Editing a minibinder against a putative Bacillota enzyme

The target was a putative enzyme from Bacillota.

Target sequence: MEPELLIICCGNRYSSDDAVGLHVAWKLKEMKLPEGVQLIEAGTPGLNLLDLWEGVQQVIIVDAVISGSDPGIIHLFDGASLPPRGFLPLCLHGFNVIDAIELARKMDRLPARLRILGIEILTEEAYYEGLSERVAAAVEPACERVLEEAAKMRG

Starting binder sequence: MKRLLGFEPSAEQQRAVEAALLELMADPSEANFERIVRRLRRQGIYSADQLERVRRFLRRILERRRRN

In silico complex, binder last:
């Protein structure tokens, strides 16, 4: 049975701030999720993202973003408001979340409601464990923002 | 990817399909589709059945991209 809402947290555990979505997942697991809401750690799903959300009406994706804002800033996007592919530097390896969403739109396989919560990071190229101070400080606010958004999408 | 392709690809197979898909979306022409399929065949990382399933998947994407 599919959940009413699925939270998909993306990231690479060993890639510095690019792990922030996984840290949000770990923190959310310590919290009480509303009934009908499920959480998955997806890592770097690529094209698999379409299979992960298949049949789910409401989806929130949590991932790192590099858009030129200060590290730790939390962005919220919806499917109708996504920037052009060439202007959003979320491409960490080949086929990213934005590519998956573009494909899903063309295949008419997008969830009915889709939100992307992006957490601004400083760099994706650092290969050490742990989050920078500013990005780490965003984890709890991001969790609260995810839960607020989930409540709004279900209402 | 099993629902999209009809089989569970290896990591190498998935990366090859993802690269092929990006190329096809950038140039959704029959010529490019044929070139991409020939390359996937030469790579030798798919069984004949798997390759046919990938070809059909890419064909569906091509046809949706060429609605003019």
């Amino acid at each position: 049975m599919e959940p009413e809402l699925l939270i998909i947290c993306c990231g690479n555990r060993y890639s510095s701030d690019d792990a922030v979505g996984l840290h949000v997942a770990w923190k959310l697991k310590e919290m009480k999720l509303p009934e009908g809401v499920q959480l998955i750690e997806a890592g770097t799903p690529g094209l698999n993202l379409l299979d992960l959300w298949e049949g789910v009406q409401q989806v929130i994706i949590v991932d790192a973003v590099i858009s030129g804002s200060d590290p730790g800033i939390i962005h919220l996007f919806d499917g109708a408001s996504l920037p052009p592919r060439g202007f959003l530097p979320l491409c960490l390896h080949g086929f990213n979340v934005i590519d998956a969403i573009e494909l899903a739109r063309k295949m008419d396989r997008l969830p009915a409601r889709l939100r992307i919560l992006g957490i601004e990071i400083l760099t994706e190229e650092a290969y050490y464990e742990g989050l920078s101070e500013r990005v780490a400080a965003a984890v709890e606010p991001a969790c609260e923002r995810v839960l607020e958004e989930a409540a709004k999408m279900r209402g | 990817m099993k629902r999209l392709l009809g089989f569970e690809p290896s990591a190498e197979q998935q990366r090859a399909v993802e690269a092929a898909l990006l190329e096809l979306m950038a140039d959704p022409s029959e010529a490019n589709f044929e070139r991409i399929v020939r390359r996937l065949r030469r790579q030798g990382i798919y069984s004949a059945d798997q390759l046919e399933r990938v070809r059909r998947f890419l064909r569906r994407i091509l046809e949706r991209r060429r609605r003019n």

All structures and binding outcomes here were computed predictions, and none was checked by experiment.

1. The first candidate, E18F+R64K, sharply decreased predicted affinity relative to the starting design, which remained the baseline. Glu18, in the binder's first helix, had hydrogen-bonded to the backbone of target Leu47 and rested against Leu47 and Phe95. Arg64, in the third helix, had touched target Met107. The edited binder could not be placed reliably on the target. Phenylalanine cannot make that hydrogen bond, a plausible cause, although the effects of the two edits could not be separated.

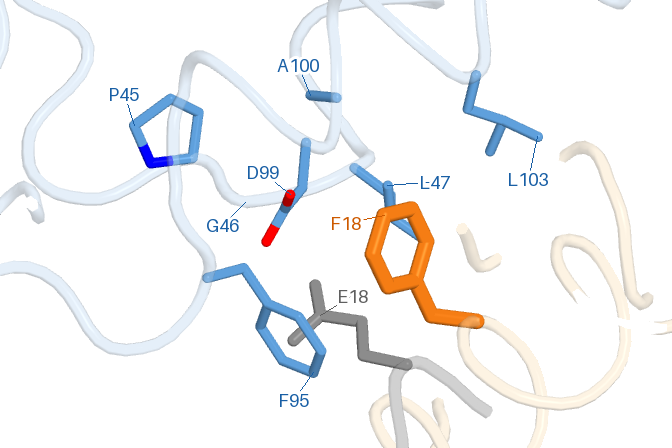
E18F near target Pro45, Leu47 and Phe95, with the old side chain in gray, the new one in orange and target residues in blue. Here and below, any dashes link polar atoms that lie close in one sampled model; the discussion ignores those that don't recur across predictions.

2. With E18W alone, predicted affinity decreased steeply. No dependable binding geometry emerged, so replacing Glu18 was enough to disrupt the modelled complex. Tryptophan is bulky and has no side-chain oxygen to accept a hydrogen bond, which probably made it a poor partner for the backbone of target Leu47.

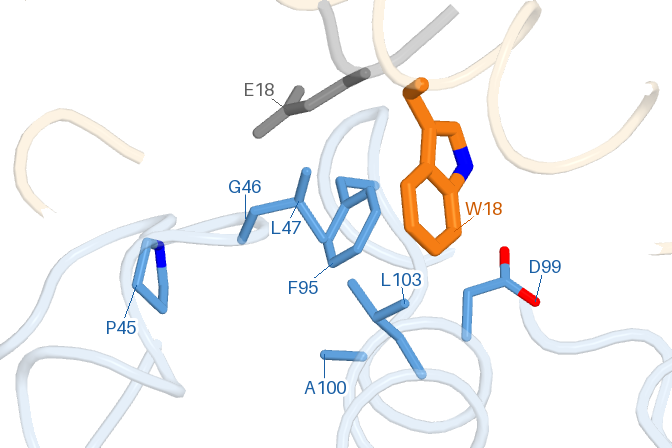
E18W beside target Gly46, Leu47 and Phe95.

3. L22R decreased predicted affinity. Leu22, one turn further along the first helix, had lain against target Phe95 and Asp99. Arginine could in principle pair with the aspartate, but the candidate's position was too uncertain to show this. A compact nonpolar side chain may have suited the phenylalanine ring better.

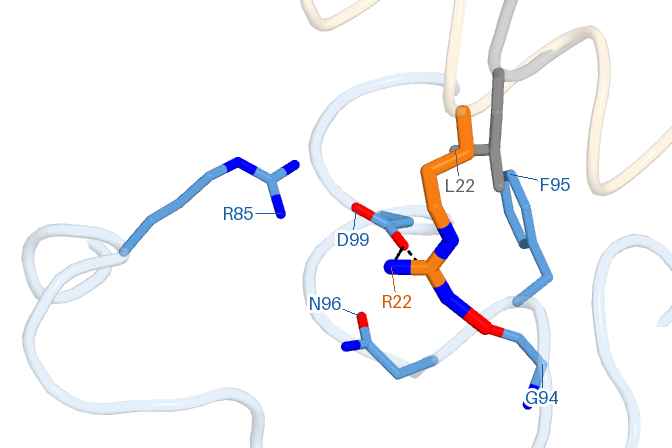
L22R with target Arg85, Phe95 and Asp99.

4. Predicted affinity decreased with L4N. From the binder's N-terminal loop, Leu4 had nestled against target Leu47 and Leu50. The asparagine variant gave no trustworthy complex, perhaps because a polar amide was a poor substitute in this cluster of leucines.

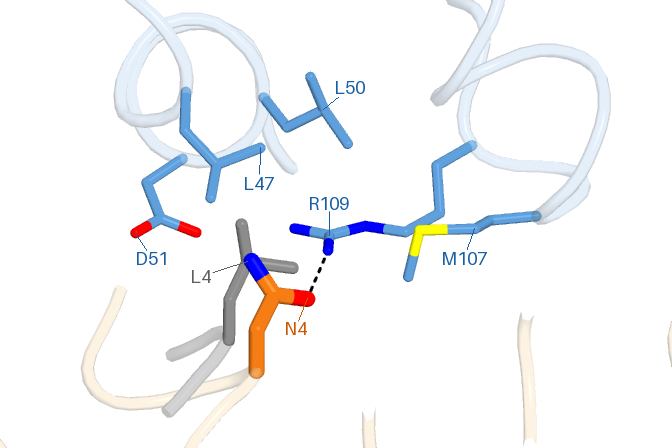
L4N near target Leu47, Leu50 and Asp51.

5. F57Y brought a large decrease in predicted affinity. Phe57, in the third helix, had contacted target Leu47 and Met107, and adding a single hydroxyl left the binder without a clear placement. Burying a polar group without a hydrogen-bond partner is costly, so that penalty, or simple crowding, may have been responsible.

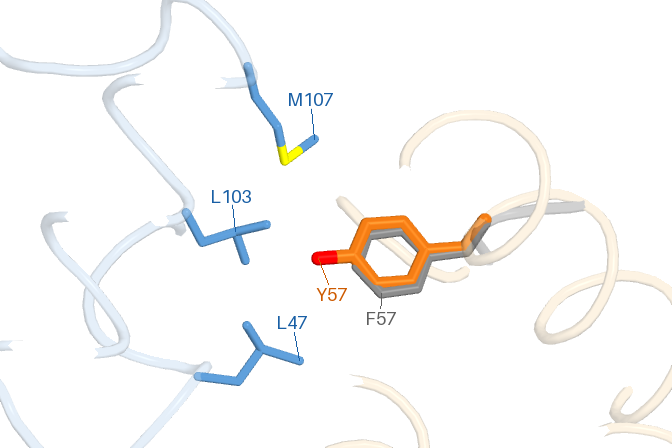
F57Y laid onto the earlier design's pose, with target Leu47, Leu103 and Met107.

6. R64A+R65A increased predicted affinity and became the baseline. In the third helix, Arg64 had leaned on target Met107, while Arg65 had pressed against target Lys106, putting two positive charges close together. Both alanines only grazed Lys106. Relief of repulsion was a reasonable explanation, though neither edit was tested alone, and binder Arg60 now sat near another positive residue, target Arg109.

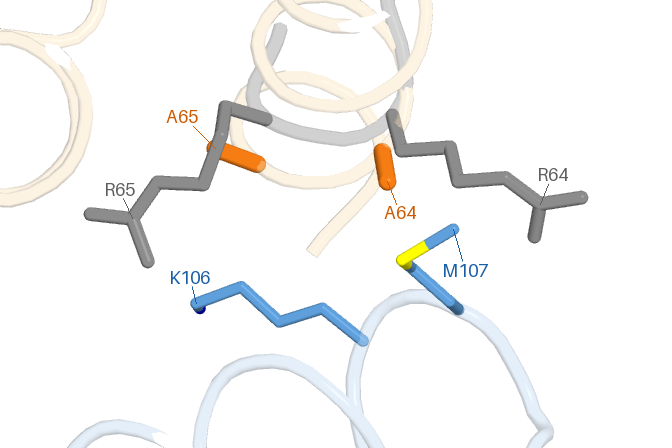
R64A+R65A opposite target Lys106 and Met107.

7. With I61V, predicted affinity increased, and the edit was carried forward. This third-helix position touched target Leu103 and Met107 both before and after. Valine keeps isoleucine's branched, nonpolar character with one carbon fewer. It may have fitted more comfortably, but the unchanged contacts did not explain the gain.

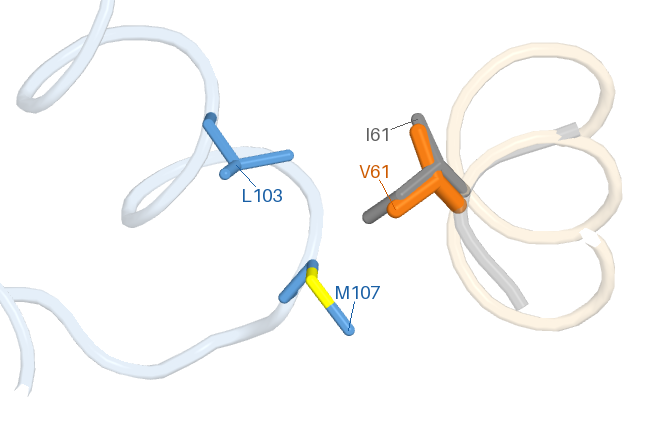
I61V with target Leu103 and Met107.

8. R15Y left predicted affinity essentially unchanged and was not kept. Arginine and tyrosine each lay against target His93 from the first helix, suggesting that this contact did not depend on a positive charge.

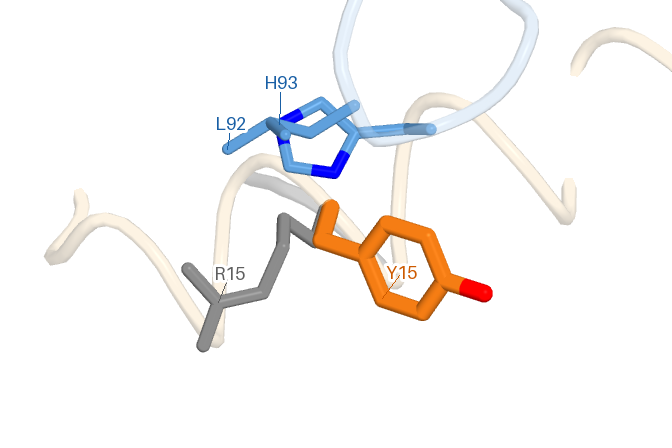
R15Y beside target Leu92 and His93.

9. R60W led to a decrease in predicted affinity. The edit removed the like-charge pairing between third-helix Arg60 and target Arg109, and the tryptophan settled against Met107 and Arg109. Both changes looked favorable, so the contacts did not account for the result. The large, rigid ring may have been awkward to accommodate.

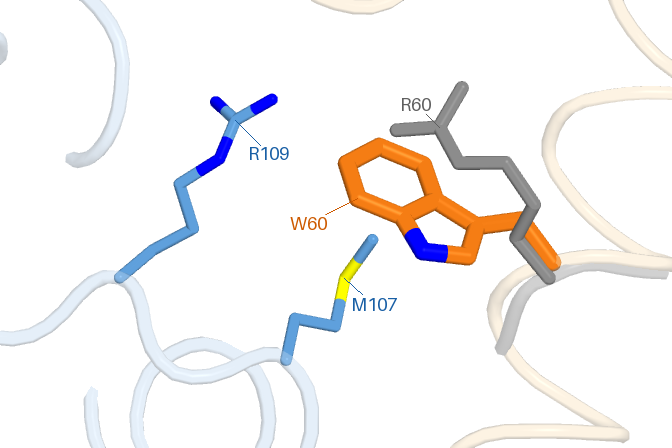
R60W near target Met107 and Arg109.

10. Predicted affinity decreased with Q14E. Gln14, in the first helix, had hydrogen-bonded to the backbone of target Pro45, whereas glutamate bonded to target Asn48. Glutamine's amide can donate a hydrogen to a backbone carbonyl and a charged glutamate cannot, which likely explained the switch. The binder's loop also lost the packing of Met1 against Asn48 and a backbone hydrogen bond between Leu4 and target Asp51.

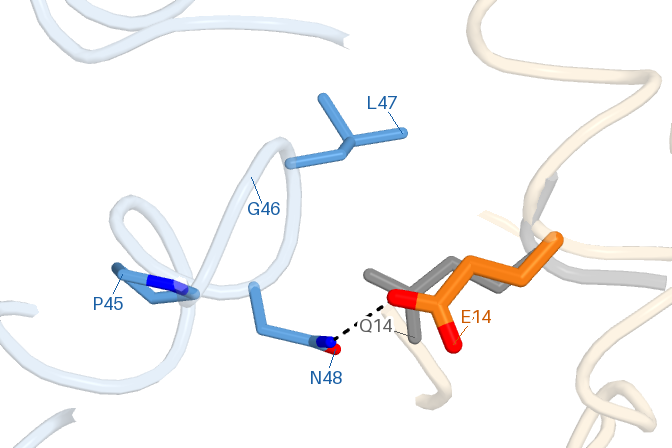
Q14E with target Pro45, Gly46, Leu47 and Asn48.

11. M1E increased predicted affinity and joined the baseline. At the tip of the binder's loop, Met1 had touched target Leu47 and Asn48 and made backbone hydrogen bonds with Asn48 and Asp51. Glu1 held no lasting contact, and binder Lys2 and Arg3 lost their backbone bonds to Asp51 too. Meanwhile, Gln14 and Val17 of the first helix came into contact with Leu47. Releasing the tip may have let the helix sit better against that leucine.

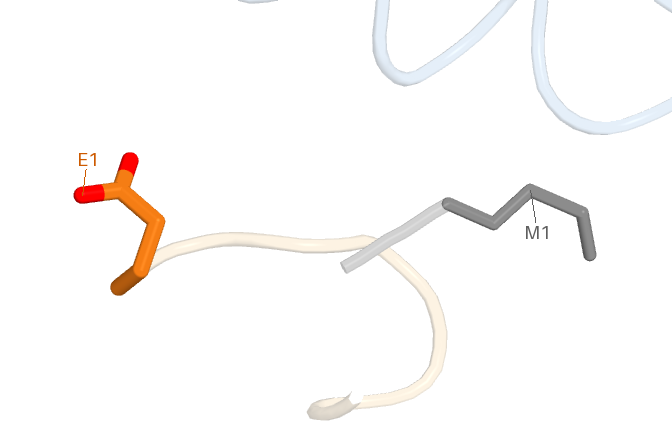
M1E with the old binder laid onto the new pose and no target residue near enough to draw.

12. With L4H, predicted affinity decreased. Histidine kept the loop's contact with target Leu50 and its backbone bond to Asp51, and added hydrogen bonds to Asp51 and Glu54, but it did not reach Leu47. Binder Gln14 and Val17 also left Leu47, while binder Leu5 moved against it and Phe57 met both Leu47 and Met107. Together with L4N, this suggested that leucine's nonpolar fit was worth more here than extra polar bonds.

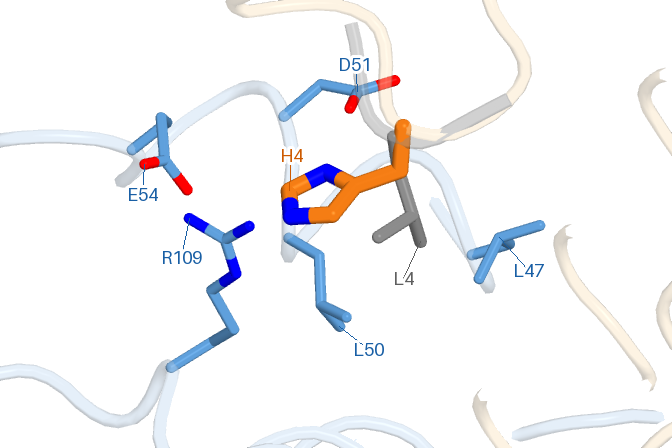
L4H among target Leu47, Leu50, Asp51 and Glu54.

13. M25L made no appreciable difference to predicted affinity, so methionine stayed. Met25, in the first helix, had spanned target Leu103 and Lys106, while the shorter leucine reached only Lys106. Elsewhere, binder Phe57 gained contact with target Leu47, and binder Leu22 lost contact with target Asp99. These shifts may have roughly cancelled.

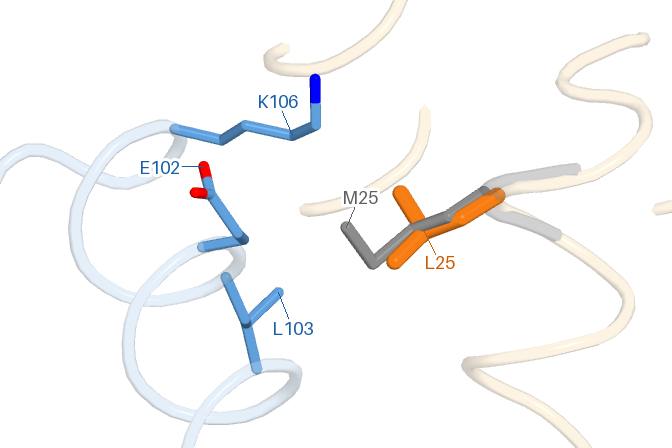
M25L near target Glu102, Leu103 and Lys106.

14. Predicted affinity held about steady with R15F, and the baseline stood. Phenylalanine rested on target His93, as arginine and tyrosine had, while target Leu47 traded a contact with binder Val17 for one with Phe57. Position 15 appeared to tolerate different large side chains without rewarding an aromatic ring.

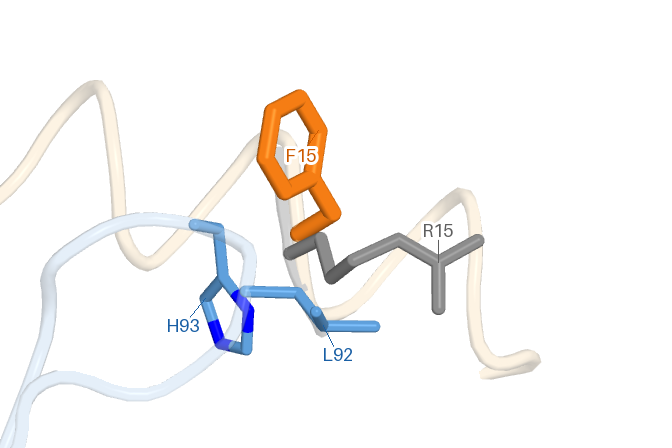
R15F beside target Leu92 and His93.

15. L4Q+E18P decreased predicted affinity sharply. Leu4 and Glu18 had both touched target Leu47, from the loop and the first helix respectively, and without them no reliable complex was predicted. Glutamine put a polar group at a nonpolar contact, while proline removed the hydrogen-bonding carboxylate and may have distorted the helix. Either edit, or both, could have caused the loss.

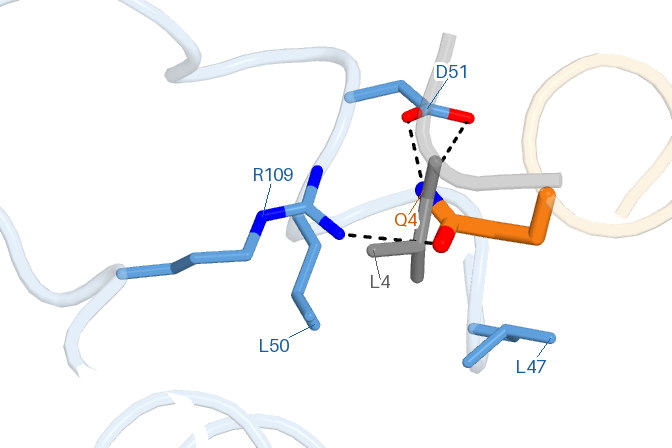
L4Q with target Leu47, Leu50 and Asp51.

16. L21V produced an increase in predicted affinity and was retained. Leu21, in the first helix, had contacted target Leu47, Phe95 and Leu103, and valine kept only the latter two. Binder Gln14 also lost its packing against Leu47, but in the third helix Phe57 gained target Leu47 and Met107, and Ala64 gained Met107. A smaller side chain on one helix may have made room for the other to approach.

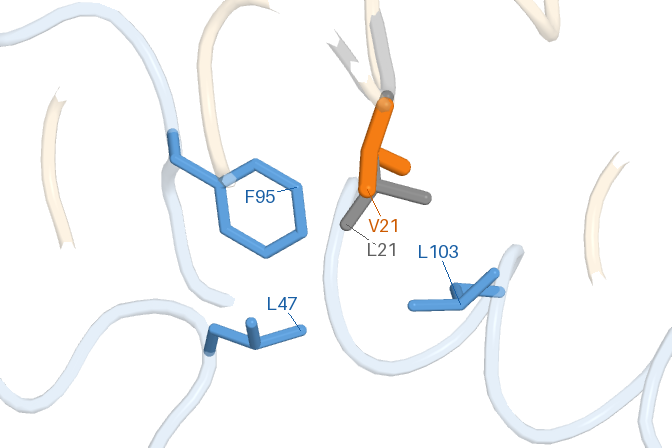
L21V among target Leu47, Phe95 and Leu103.

17. For E18L+L22K, predicted affinity decreased greatly. On the first helix, Leu18 touched target Gly46, Leu47 and Phe95, and Lys22 kept the Phe95 contact while forming a salt bridge with target Asp99. However, the hydrogen bond to the Leu47 backbone was gone, as was binder Leu4's contact with that residue. The edits were not isolated, but the result fitted a pattern: every candidate that replaced Glu18 fared far worse.

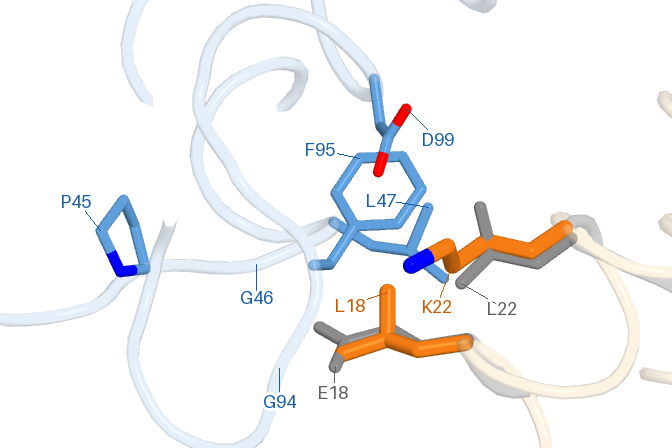
E18L+L22K near target Gly46, Leu47, Phe95 and Asp99.

18. K2R left predicted affinity about where it was and was not adopted. In the loop, Lys2 had formed a salt bridge with target Glu2 and lain against Glu54, whereas arginine merely brushed target Asp51 and Glu54. The salt bridge apparently contributed little, as is common for charge pairs on flexible chain ends.

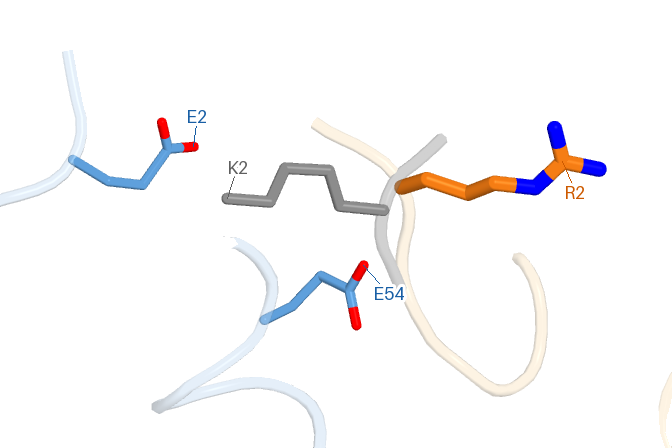
K2R with target Glu2 and Glu54.

19. With R3K, predicted affinity was much the same, and the baseline kept its arginine. Both side chains made only glancing contact with target Asp51, so exchanging one positive residue for another at this loop position probably disturbed little.

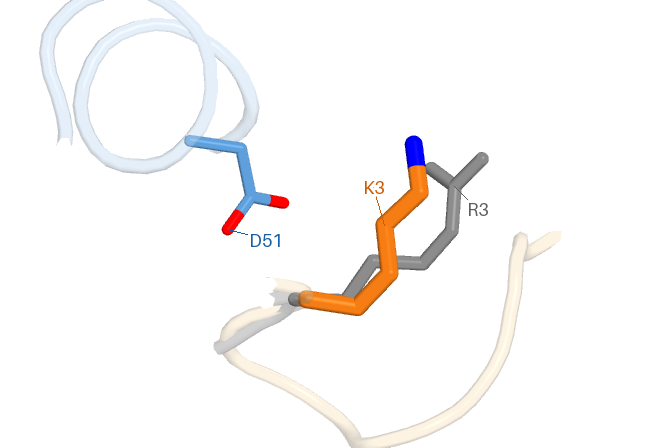
R3K beside target Asp51.

The best design overall was candidate 16, which carried M1E+L21V+I61V+R64A+R65A. Its predicted affinity was far higher than that of the starting design, and its interface was modelled with confidence.

Final binder sequence: EKRLLGFEPSAEQQRAVEAAVLELMADPSEANFERIVRRLRRQGIYSADQLERVRRFLRRVLEAARRN

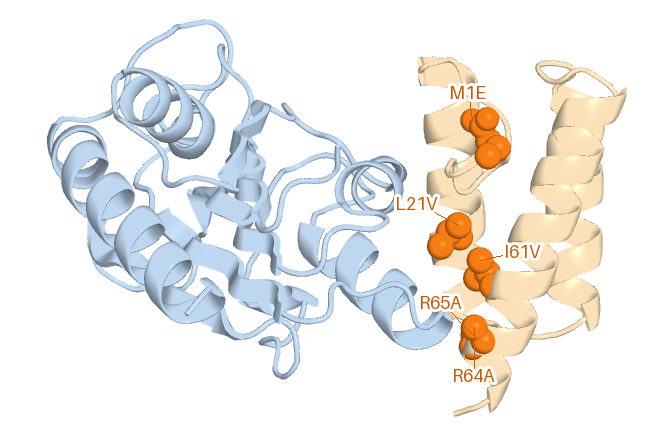
The whole final complex, with the target in pale blue, the binder in pale orange and the side chains that differ from the start as orange spheres.

Taken together, the predictions favored a binder that covered the target's nonpolar surface of Leu47, Leu50, Phe95, Leu103 and Met107. The binder did so with Leu4 in the loop, Val17, Val21, Leu22 and Met25 in the first helix, and Phe57 and Val61 in the third. Modest size was preferred at positions 21 and 61, where valine outperformed a larger relative. Two polar side chains appeared to anchor this packing to the target's backbone: Gln14 as a hydrogen-bond donor to Pro45, and Glu18 as an acceptor from Leu47. Near target Lys106, a pair of alanines at binder positions 64 and 65 was favored over a pair of arginines.

The predictions argued against replacing Glu18, putting glutamate at position 14, placing polar groups at 4 or 57, and using tryptophan at 60. Neither candidate with a positive charge at 22 did well. Binder positions 2, 3, 15 and 25 tolerated the edits tried, and position 1 did better as a free glutamate than as a methionine touching the target. Added hydrogen bonds and salt bridges did not raise predicted affinity when they came at the expense of the contacts that Leu4 and Glu18 made with target Leu47.